Interviewer: The target is a sensor histidine kinase from Streptomyces, possibly just one domain of it: MDGGRVRGHAAVPVELDLRLPSERVPERLEVAAYYVTSECLTNAAKHAHARVVQVAARVRDDVLELTVRDDGVGGADPGRGSGLIGLIDRVEAIGGKLAVGSPPGEGTTVDVRLPLAGSSPGL

The starting binder is a nanobody, numbered sequentially along its chain rather than by an antibody scheme: EVQLVESGGGVVQPGGSLRLSCVASRITISDSIMAWYRQTPGNQRDWLATISSFGITYYADSVKGRFTVSRDNAKNTVYLQMNSLRPEDTALYYCRDLTRDYWGQGTLVTVSS

Predicted structure:
Amino acid sequence: MDGGRVRGHAAVPVELDLRLPSERVPERLEVAAYYVTSECLTNAAKHAHARVVQVAARVRDDVLELTVRDDGVGGADPGRGSGLIGLIDRVEAIGGKLAVGSPPGEGTTVDVRLPLAGSSPGL
Amino acid sequence: EVQLVESGGGVVQPGGSLRLSCVASRITISDSIMAWYRQTPGNQRDWLATISSFGITYYADSVKGRFTVSRDNAKNTVYLQMNSLRPEDTALYYCRDLTRDYWGQGTLVTVSS
């Protein structure tokens, strides 16, 4: 993402479509989005044998929408101990929602919704 | 029972257009990642397009620029607009809920003069 790929590693080219508002996204949501994206990139490079990862993020209707897709082997299943349960848990802990589609041979798509202005239970 | 029901298939001339619909019952697909596939006799189903729950779309190279996937969550429906149809687009077309792993039953598209 910083303009260079390190040769000799399982680095995967990343295509970004980031349409963020002039107002800043709350830090806890940025950290969560970064965590999800980082895990998806690791999976794409090391387990999916993907040749490209596409990351799209935008804010719409007070929700941070994040989609990460790779063109790898797919087959990730949240219900089968694929590591995605940990992602789901972290996203849900901050009031978000995660969906995954990962048919075998057809890549993996991960959708995350993180409400920006959701009510905090403590206030 | 959960059902995905495709409709809108038919016979069309080369260069023509069709719009397929996929309506879900007994589940809500608004938070699902949805896709379209097609299958010719003797072959596996080929992926055509994916639409995220937020409407971000991805296409196979063979249909990019000709096919458009969209969704209407209020109608619990996903669409495939197919333009500039070619004889090789003749197939049985399926929608699929990738998140819950449900398939539709298919709708037949025939492109012939």
């Amino acid at each position: 993402m910083d303009g260079g790929r390190v040769r000799g590693h399982a680095a995967v080219p990343v295509e970004l479509d980031l349409r963020l508002p002039s107002e800043r996204v709350p830090e806890r949501l940025e950290v969560a989005a970064y965590y999800v994206t980082s895990e998806c990139l690791t999976n794409a490079a090391k387990h999916a044998h993907a040749r490209v990862v596409q990351v799209a993020a935008r804010v719409r209707d007070d929700v941070l929408e994040l989609t990460v897709r790779d063109d790898g082997v797919g087959g990730a299943d949240p219900g089968r101990g694929s590591g995605l349960i940990g992602l789901i848990d972290r996203v849900e802990a901050i009031g978000g929602k995660l969906a995954v589609g990962s048919p075998p041979g057809e890549g993996t798509t991960v959708d995350v919704r993180l409400p920006l202005a959701g009510s905090s239970p403590g206030l | 029972e959960v059902q995905l029901v495709e409709s809108g298939g038919g016979v069309v001339q080369p260069g023509g257009s069709l719009r397929l619909s996929c309506v879900a019952s007994r589940i809500t697909i608004s938070d699902s990642i949805m896709a379209w596939y097609r299958q010719t006799p003797g072959n596996q189903r080929d992926w055509l397009a994916t639409i995220s729950s937020f409407g971000i779309t991805y296409y196979a190279d063979s249909v990019k620029g000709r096919f458009t996937v969209s969704r209407d969550n209020a109608k619990n429906t996903v669409y495939l607009q197919m333009n500039s149809l070619r004889p090789e687009d003749t197939a049985l077309y399926y929608c699929r809920d990738l998140t819950r792993d449900y398939w539709g039953q298919g709708t037949l598209v025939t492109v012939s003069s």

Where does it sit?

Designer: It lies across the target's strands, over A56, T67 and T109 and the charged E65, R69 and D111, and reaches a loop carrying P103 and E106. The binder's CDR2 and I33 of CDR1 cover the strands, while its framework residues Y37 and W47 and its CDR3 residue L98 meet the loop. All the structures and effects discussed here are computed predictions, and real binding may differ.

Interviewer: What happens with Y58R in CDR2 and L98G in CDR3?

Designer: Predicted affinity is far lower, so the start remains the working design. Binder Y58 rests against the target's Q54, T67 and R69, and binder L98 against its P103. The candidate cannot be placed reliably, so its contacts are unknown. Arginine may be repelled by target R69, and glycine has no side chain to cover the proline.

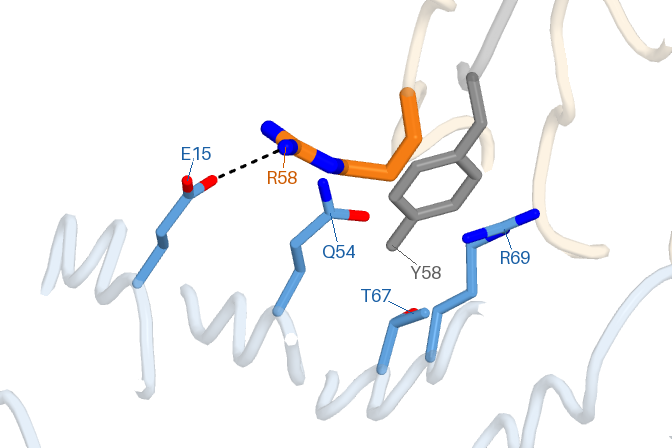
Y58R is shown with the old side chain gray, the new one orange, and target Q54, T67 and R69 blue. Throughout, dashed lines are the polar contacts of just the one model drawn; the discussion ignores those that don't recur across predictions.

Interviewer: How about F54W and I56V, both in CDR2?

Designer: This candidate has higher predicted affinity and becomes the working design. Binder F54 lies against target E65 and D111 through R113. The larger tryptophan instead spans target A56 through R58 and E65 through T67, keeping a backbone hydrogen bond to R58 and adding a hydrogen bond to T67. Binder V56 still touches target A56, and binder S52 gains contact with T67. The smaller valine may make room for the indole, though the two effects cannot be separated.

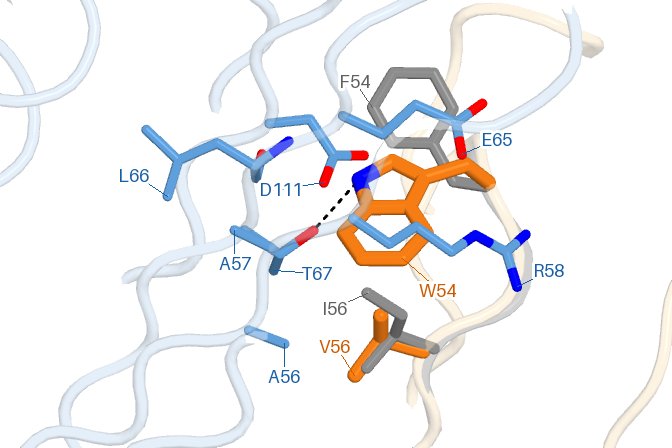
F54W and I56V are shown with target A56, A57, R58, E65 and T67.

Interviewer: And Y58F with T99V in CDR3?

Designer: Predicted affinity is higher, and both are carried forward. Binder F58 keeps the tyrosine's contacts with target Q54, T67 and R69, so the hydroxyl seems dispensable. Binder V99, like the threonine, only grazes target A99 and V100. Elsewhere, binder R96 gains contact with target P103 and a salt bridge to E106, which cannot be credited to either substitution alone.

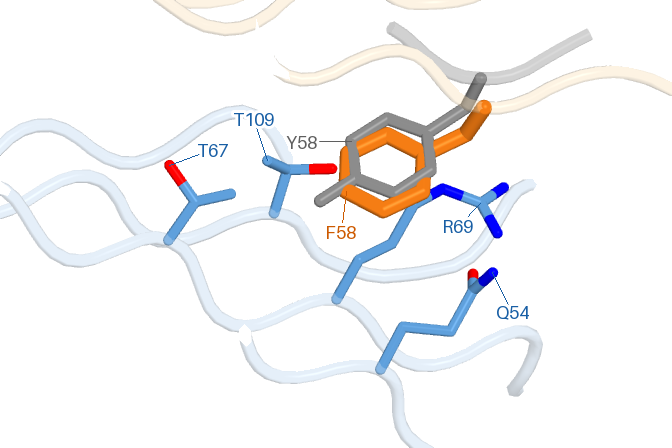
Y58F is shown with target Q54, T67, R69 and T109.

Interviewer: What does W54R do?

Designer: It gives much lower predicted affinity. Arginine forms a salt bridge with target E65, but sits near the target's positive R60 and R113 and gives up most of the tryptophan's packing. Binder S52 also loses its hydrogen bond to target T67. One favorable charge pair apparently cannot replace the broad ring.

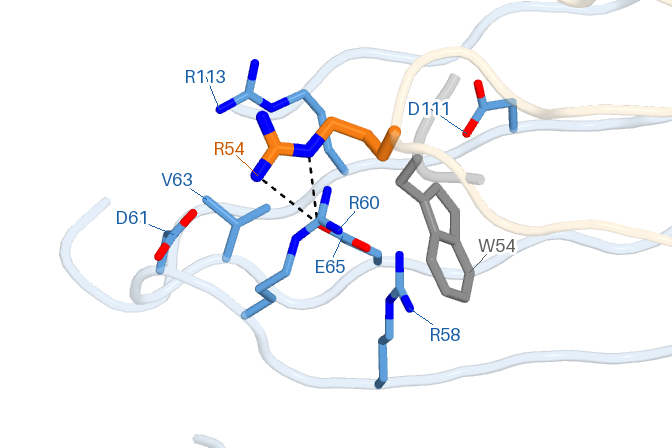
W54R is shown with target R58, R60, E65 and R113.

Interviewer: What about W54L with R100Y in CDR3?

Designer: Predicted affinity falls far below the working design's. Leucine keeps the backbone bond to target R58 but packs against only E65 and L66. Binder position 100 has no lasting target contact in either form, and binder R96 loses its salt bridge. The reduced coverage at position 54 is a plausible cause, though it is not isolated.

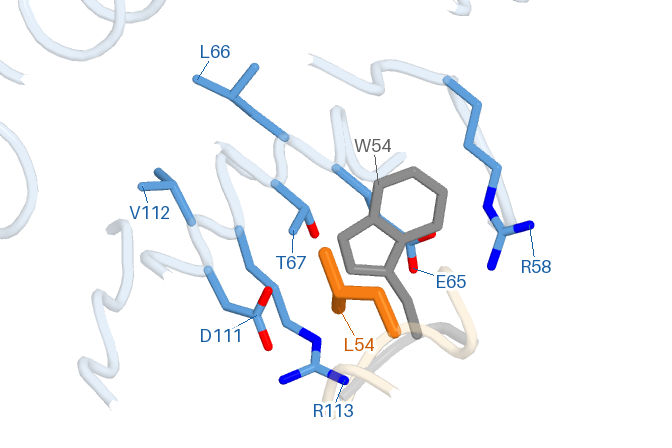
W54L is shown with target R58, E65, L66 and T67.

Interviewer: How do T50S and F58R in CDR2 fare?

Designer: The pair is far lower in predicted affinity. Binder T50 only brushes target T109, and serine makes no stable contact. Arginine at binder position 58 loses the ring's contacts with target Q54 and T67 and puts a positive charge beside R69, which binder W47 no longer touches. Repulsion probably contributes.

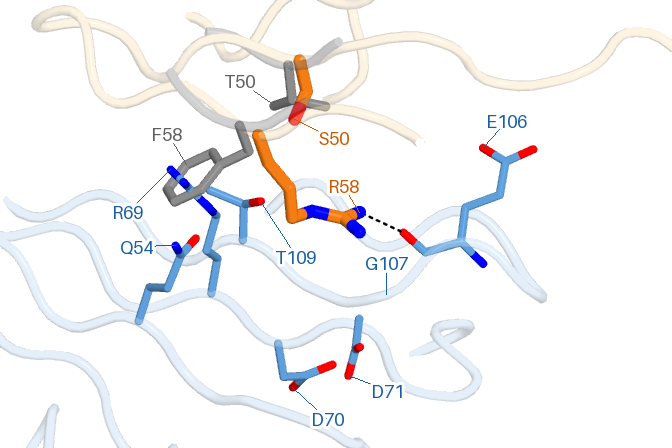
F58R and T50S are shown with target Q54, R69 and T109.

Interviewer: And V99I on its own?

Designer: Predicted affinity is lower, so valine stays. The longer isoleucine settles against target A99 and V100, which valine hardly reaches. That added packing does not explain the decline.

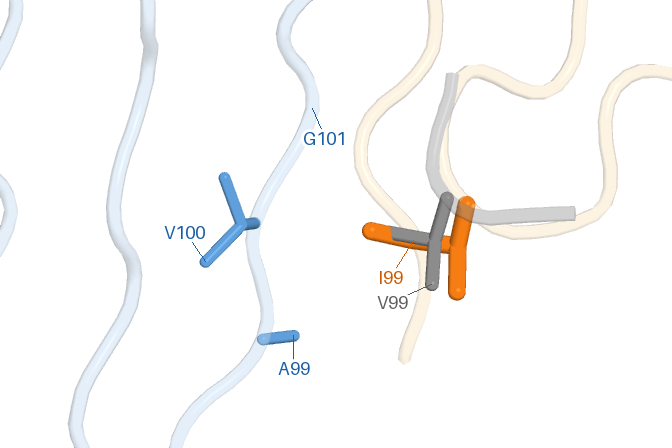
V99I is shown with target A99, V100 and G101.

Interviewer: What comes of S52T in CDR2 with R96S in CDR3?

Designer: A much lower predicted affinity. Threonine still touches target T67 but lacks the serine's hydrogen bond, perhaps because its methyl group turns the hydroxyl away. Binder S96 loses the arginine's contacts with target P103 and E106, and binder Y37 loses its hydrogen bond to E106. A new hydrogen bond from binder W54 to target D111 evidently does not compensate.

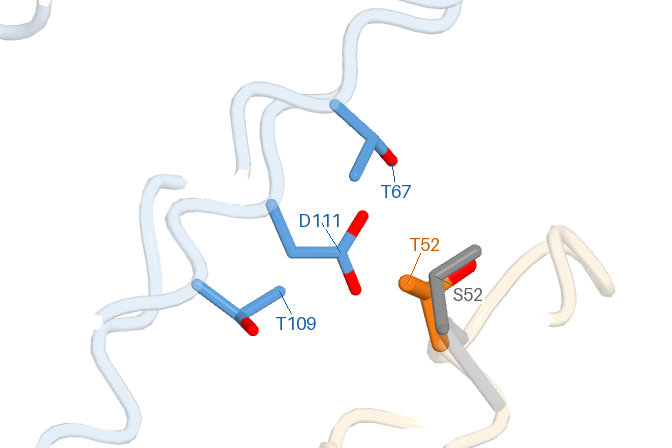
S52T is shown with target T67, T109 and D111.

Interviewer: Suppose I33T in CDR1 is paired with F58I?

Designer: Then predicted affinity is far lower. In the working design, I33 covers target V100, T109 and D111, while F58 covers target Q54, T67 and R69. No dependable arrangement emerges for the candidate. Losing nonpolar surface at one position or the flat ring at the other could be responsible.

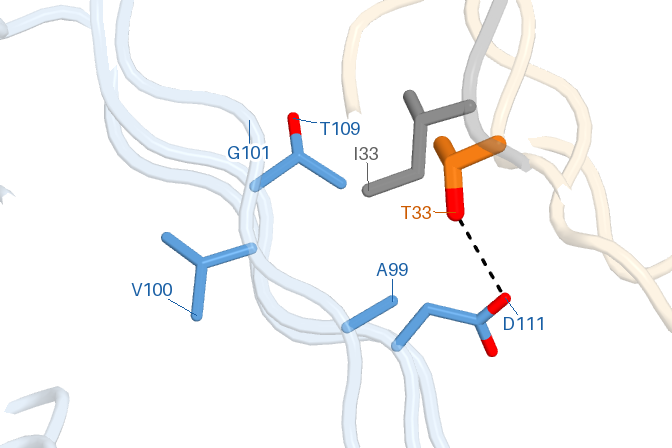
I33T is shown with target V100, T109 and D111.

Interviewer: What is the effect of V56T?

Designer: It sharply lowers predicted affinity. Binder V56 touches target A56 and T67, whereas threonine keeps only T67. Binder W54 shifts off target A56 and A57 toward R113, and binder S52 loses its hydrogen bond. Since threonine is about the size of valine, its polarity is the likely problem beside the target's alanine.

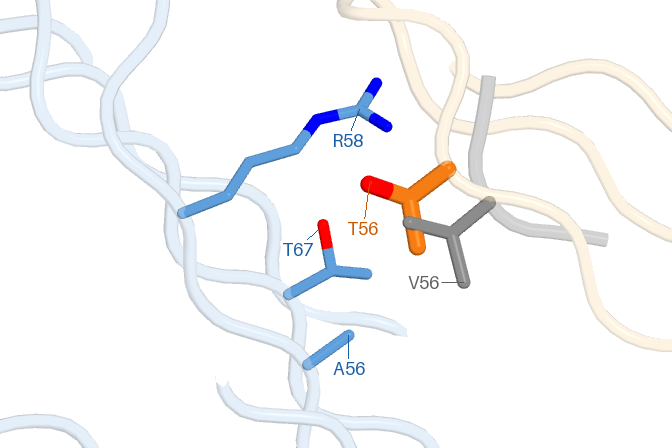
V56T is shown with target A56, R58 and T67.

Interviewer: And L98N?

Designer: Predicted affinity is essentially unchanged, and the working design keeps leucine. Asparagine rests on target P103 as leucine does, which suggests that this contact does not require a hydrophobic side chain.

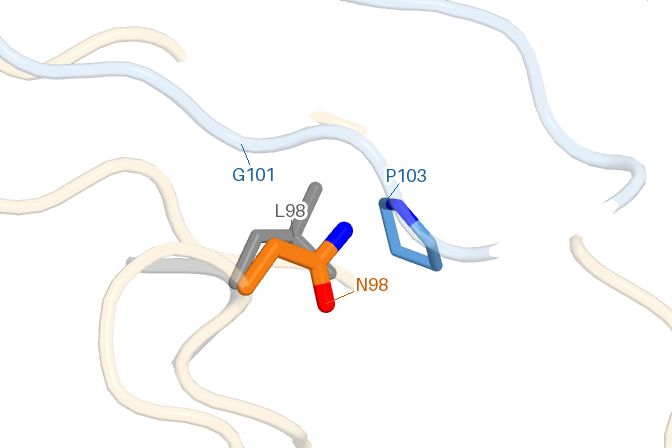
L98N is shown with target G101 and P103.

Interviewer: How does V56I with L98M compare?

Designer: Its predicted affinity is much lower. Methionine preserves the contact with target P103, and isoleucine adds target E65 to valine's contacts. However, binder W54 again leaves target A56 and A57 for R113, and binder S52 loses its bond to T67. The extra carbon at binder position 56 may crowd the tryptophan, although methionine could also play a part.

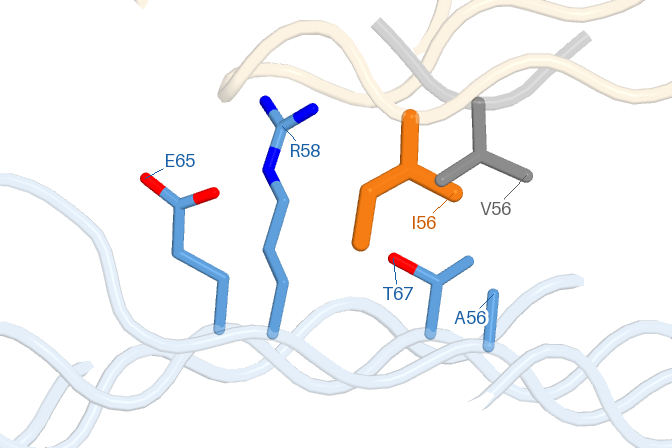
V56I is shown with target A56, R58, E65 and T67.

Interviewer: What about V56F and F58E?

Designer: Together they leave predicted affinity far lower. Binder F56 extends to target Q54, and binder E58 hydrogen bonds to Q54 and touches R69, but loses T67. The bond from binder S52 to target T67 goes too, as does the contact of binder W54 with target A57. Even a charge suited to target R69 seems unable to offset the disturbed packing.

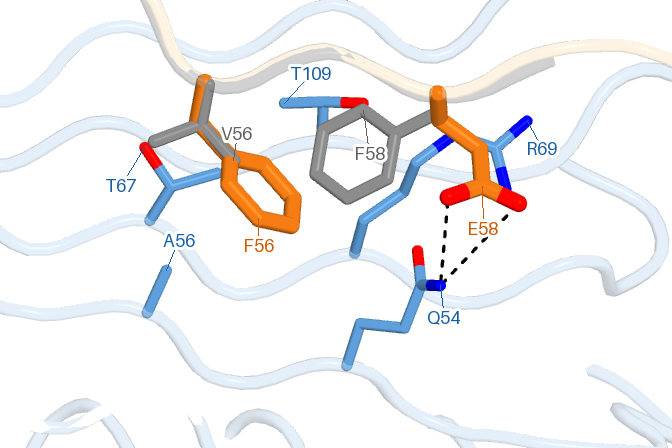
F58E and V56F are shown with target Q54, A56, T67 and R69.

Interviewer: And two leucines, W54L and F58L?

Designer: Predicted affinity is much lower here as well. Binder L54 retains some packing but loses target A57 and L66 and the hydrogen bonds to R58 and T67. Binder L58 leaves target Q54 and T67, touching R69 and D71 instead. Branched side chains may cover these strands less well than flat rings.

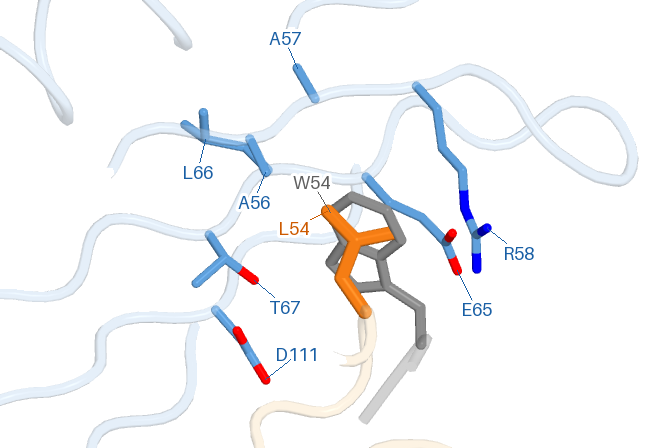
W54L is shown with target A56, R58, E65 and T67.

Interviewer: What does S52R give?

Designer: Far lower predicted affinity. The small binder S52 tucks against target T67 and hydrogen bonds to it. With arginine the complex is too uncertain to assign contacts, but there is probably little room for so long a side chain.

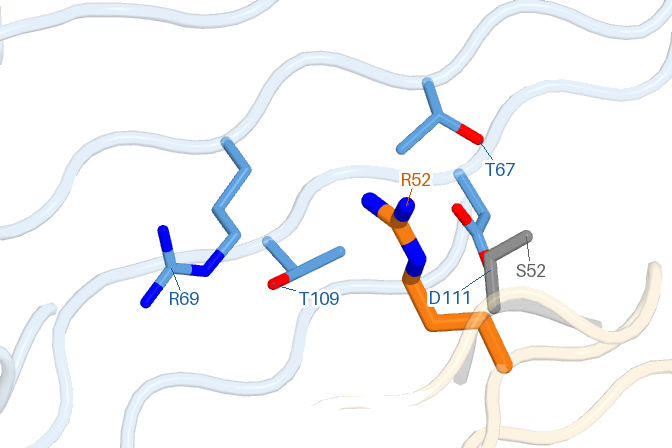
S52R is shown with target T67, R69, T109 and D111.

Interviewer: How about L98S?

Designer: Predicted affinity is higher, and serine joins the working design. It keeps leucine's contact with target P103 and adds a hydrogen bond to E106, whose carboxylate is a natural partner for a hydroxyl. That bond may account for the gain, which comes even though binder W54 loses its backbone bond to target R58 and binder R96 loses its salt bridge.

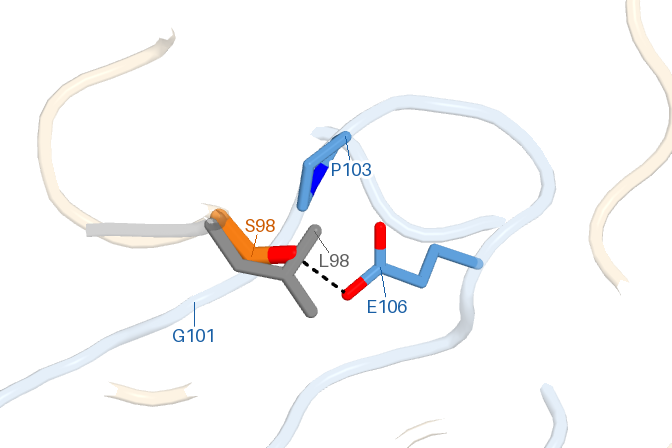
L98S is shown with target G101, P103 and E106.

Interviewer: What happens with A35S in CDR1 and S98E?

Designer: The candidate is much lower in predicted affinity. Binder A35 just reaches target E106, while S35 has no persistent contact. Glutamate still touches target P103, but the hydrogen bonds to E106 from binder positions 98 and 37 both disappear. The two acidic side chains may repel each other.

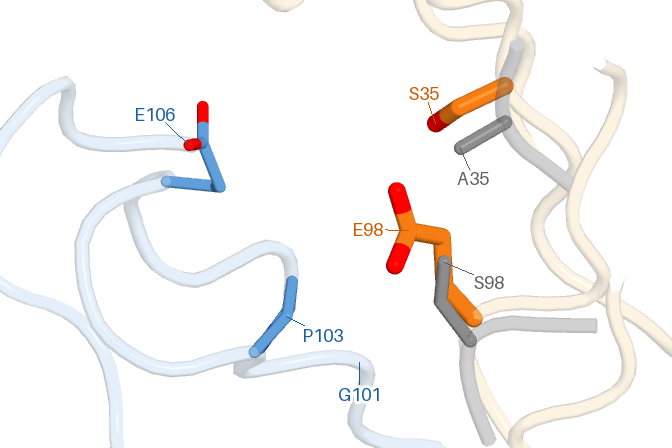
S98E and A35S are shown with target G101, P103 and E106.

Interviewer: And W54L with S98E?

Designer: Predicted affinity is far lower, and neither is kept. Leucine regains the backbone bond to target R58 but loses the packing along A56 through R58 and the hydrogen bond to T67. With glutamate, both hydrogen bonds to target E106 vanish again. Either substitution could contribute.

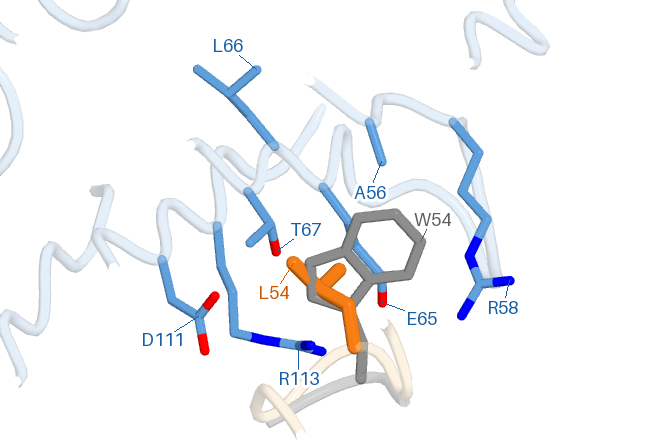
W54L is shown with target R58, E65, L66 and T67.

Interviewer: Which design comes out best overall?

Designer: The one carrying F54W, I56V, Y58F, L98S and T99V. Its predicted affinity is far higher than the start's, and its interface is modelled with confidence: EVQLVESGGGVVQPGGSLRLSCVASRITISDSIMAWYRQTPGNQRDWLATISSWGVTFYADSVKGRFTVSRDNAKNTVYLQMNSLRPEDTALYYCRDSVRDYWGQGTLVTVSS

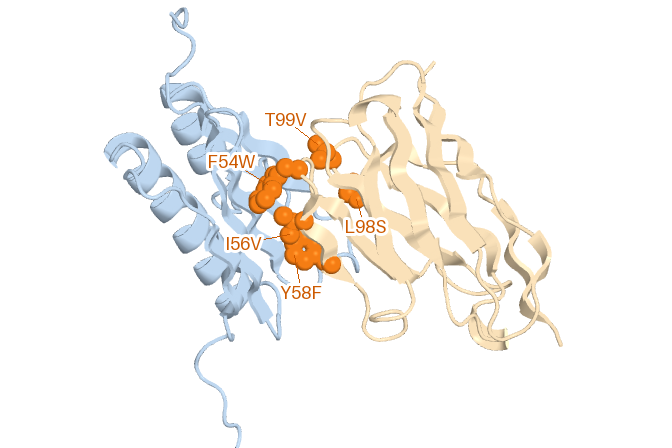
The whole final complex is shown with the target pale blue, the binder pale orange, and side chains that differ from the start as orange spheres.

Interviewer: So what does this target want from a binder?

Designer: On the strands, the predictions favor a closely fitted CDR2 around target T67: a small hydrogen bonding serine at binder position 52, a broad tryptophan at 54, a compact nonpolar valine at 56 and an aromatic ring at 58. At the target's P103 and E106 loop, they favor a small hydrogen bond donor at binder position 98, supported by binder Y37, W47 and R96. The modelled interface also includes binder I33 and S53 against target D111, and a salt bridge from binder D61 to target R51, though none of these is tested alone.

The predictions disfavor arginine at binder position 52 or 54, threonine at 56 and isoleucine at 99. Paired substitutions also argue, less directly, against leucine at 54, extra bulk at 56, losing the ring at 58 and an acid at 98. Overall, they favor keeping the rings seated on the strands and the hydrogen bonds to target T67 and E106 intact over simply adding contacts.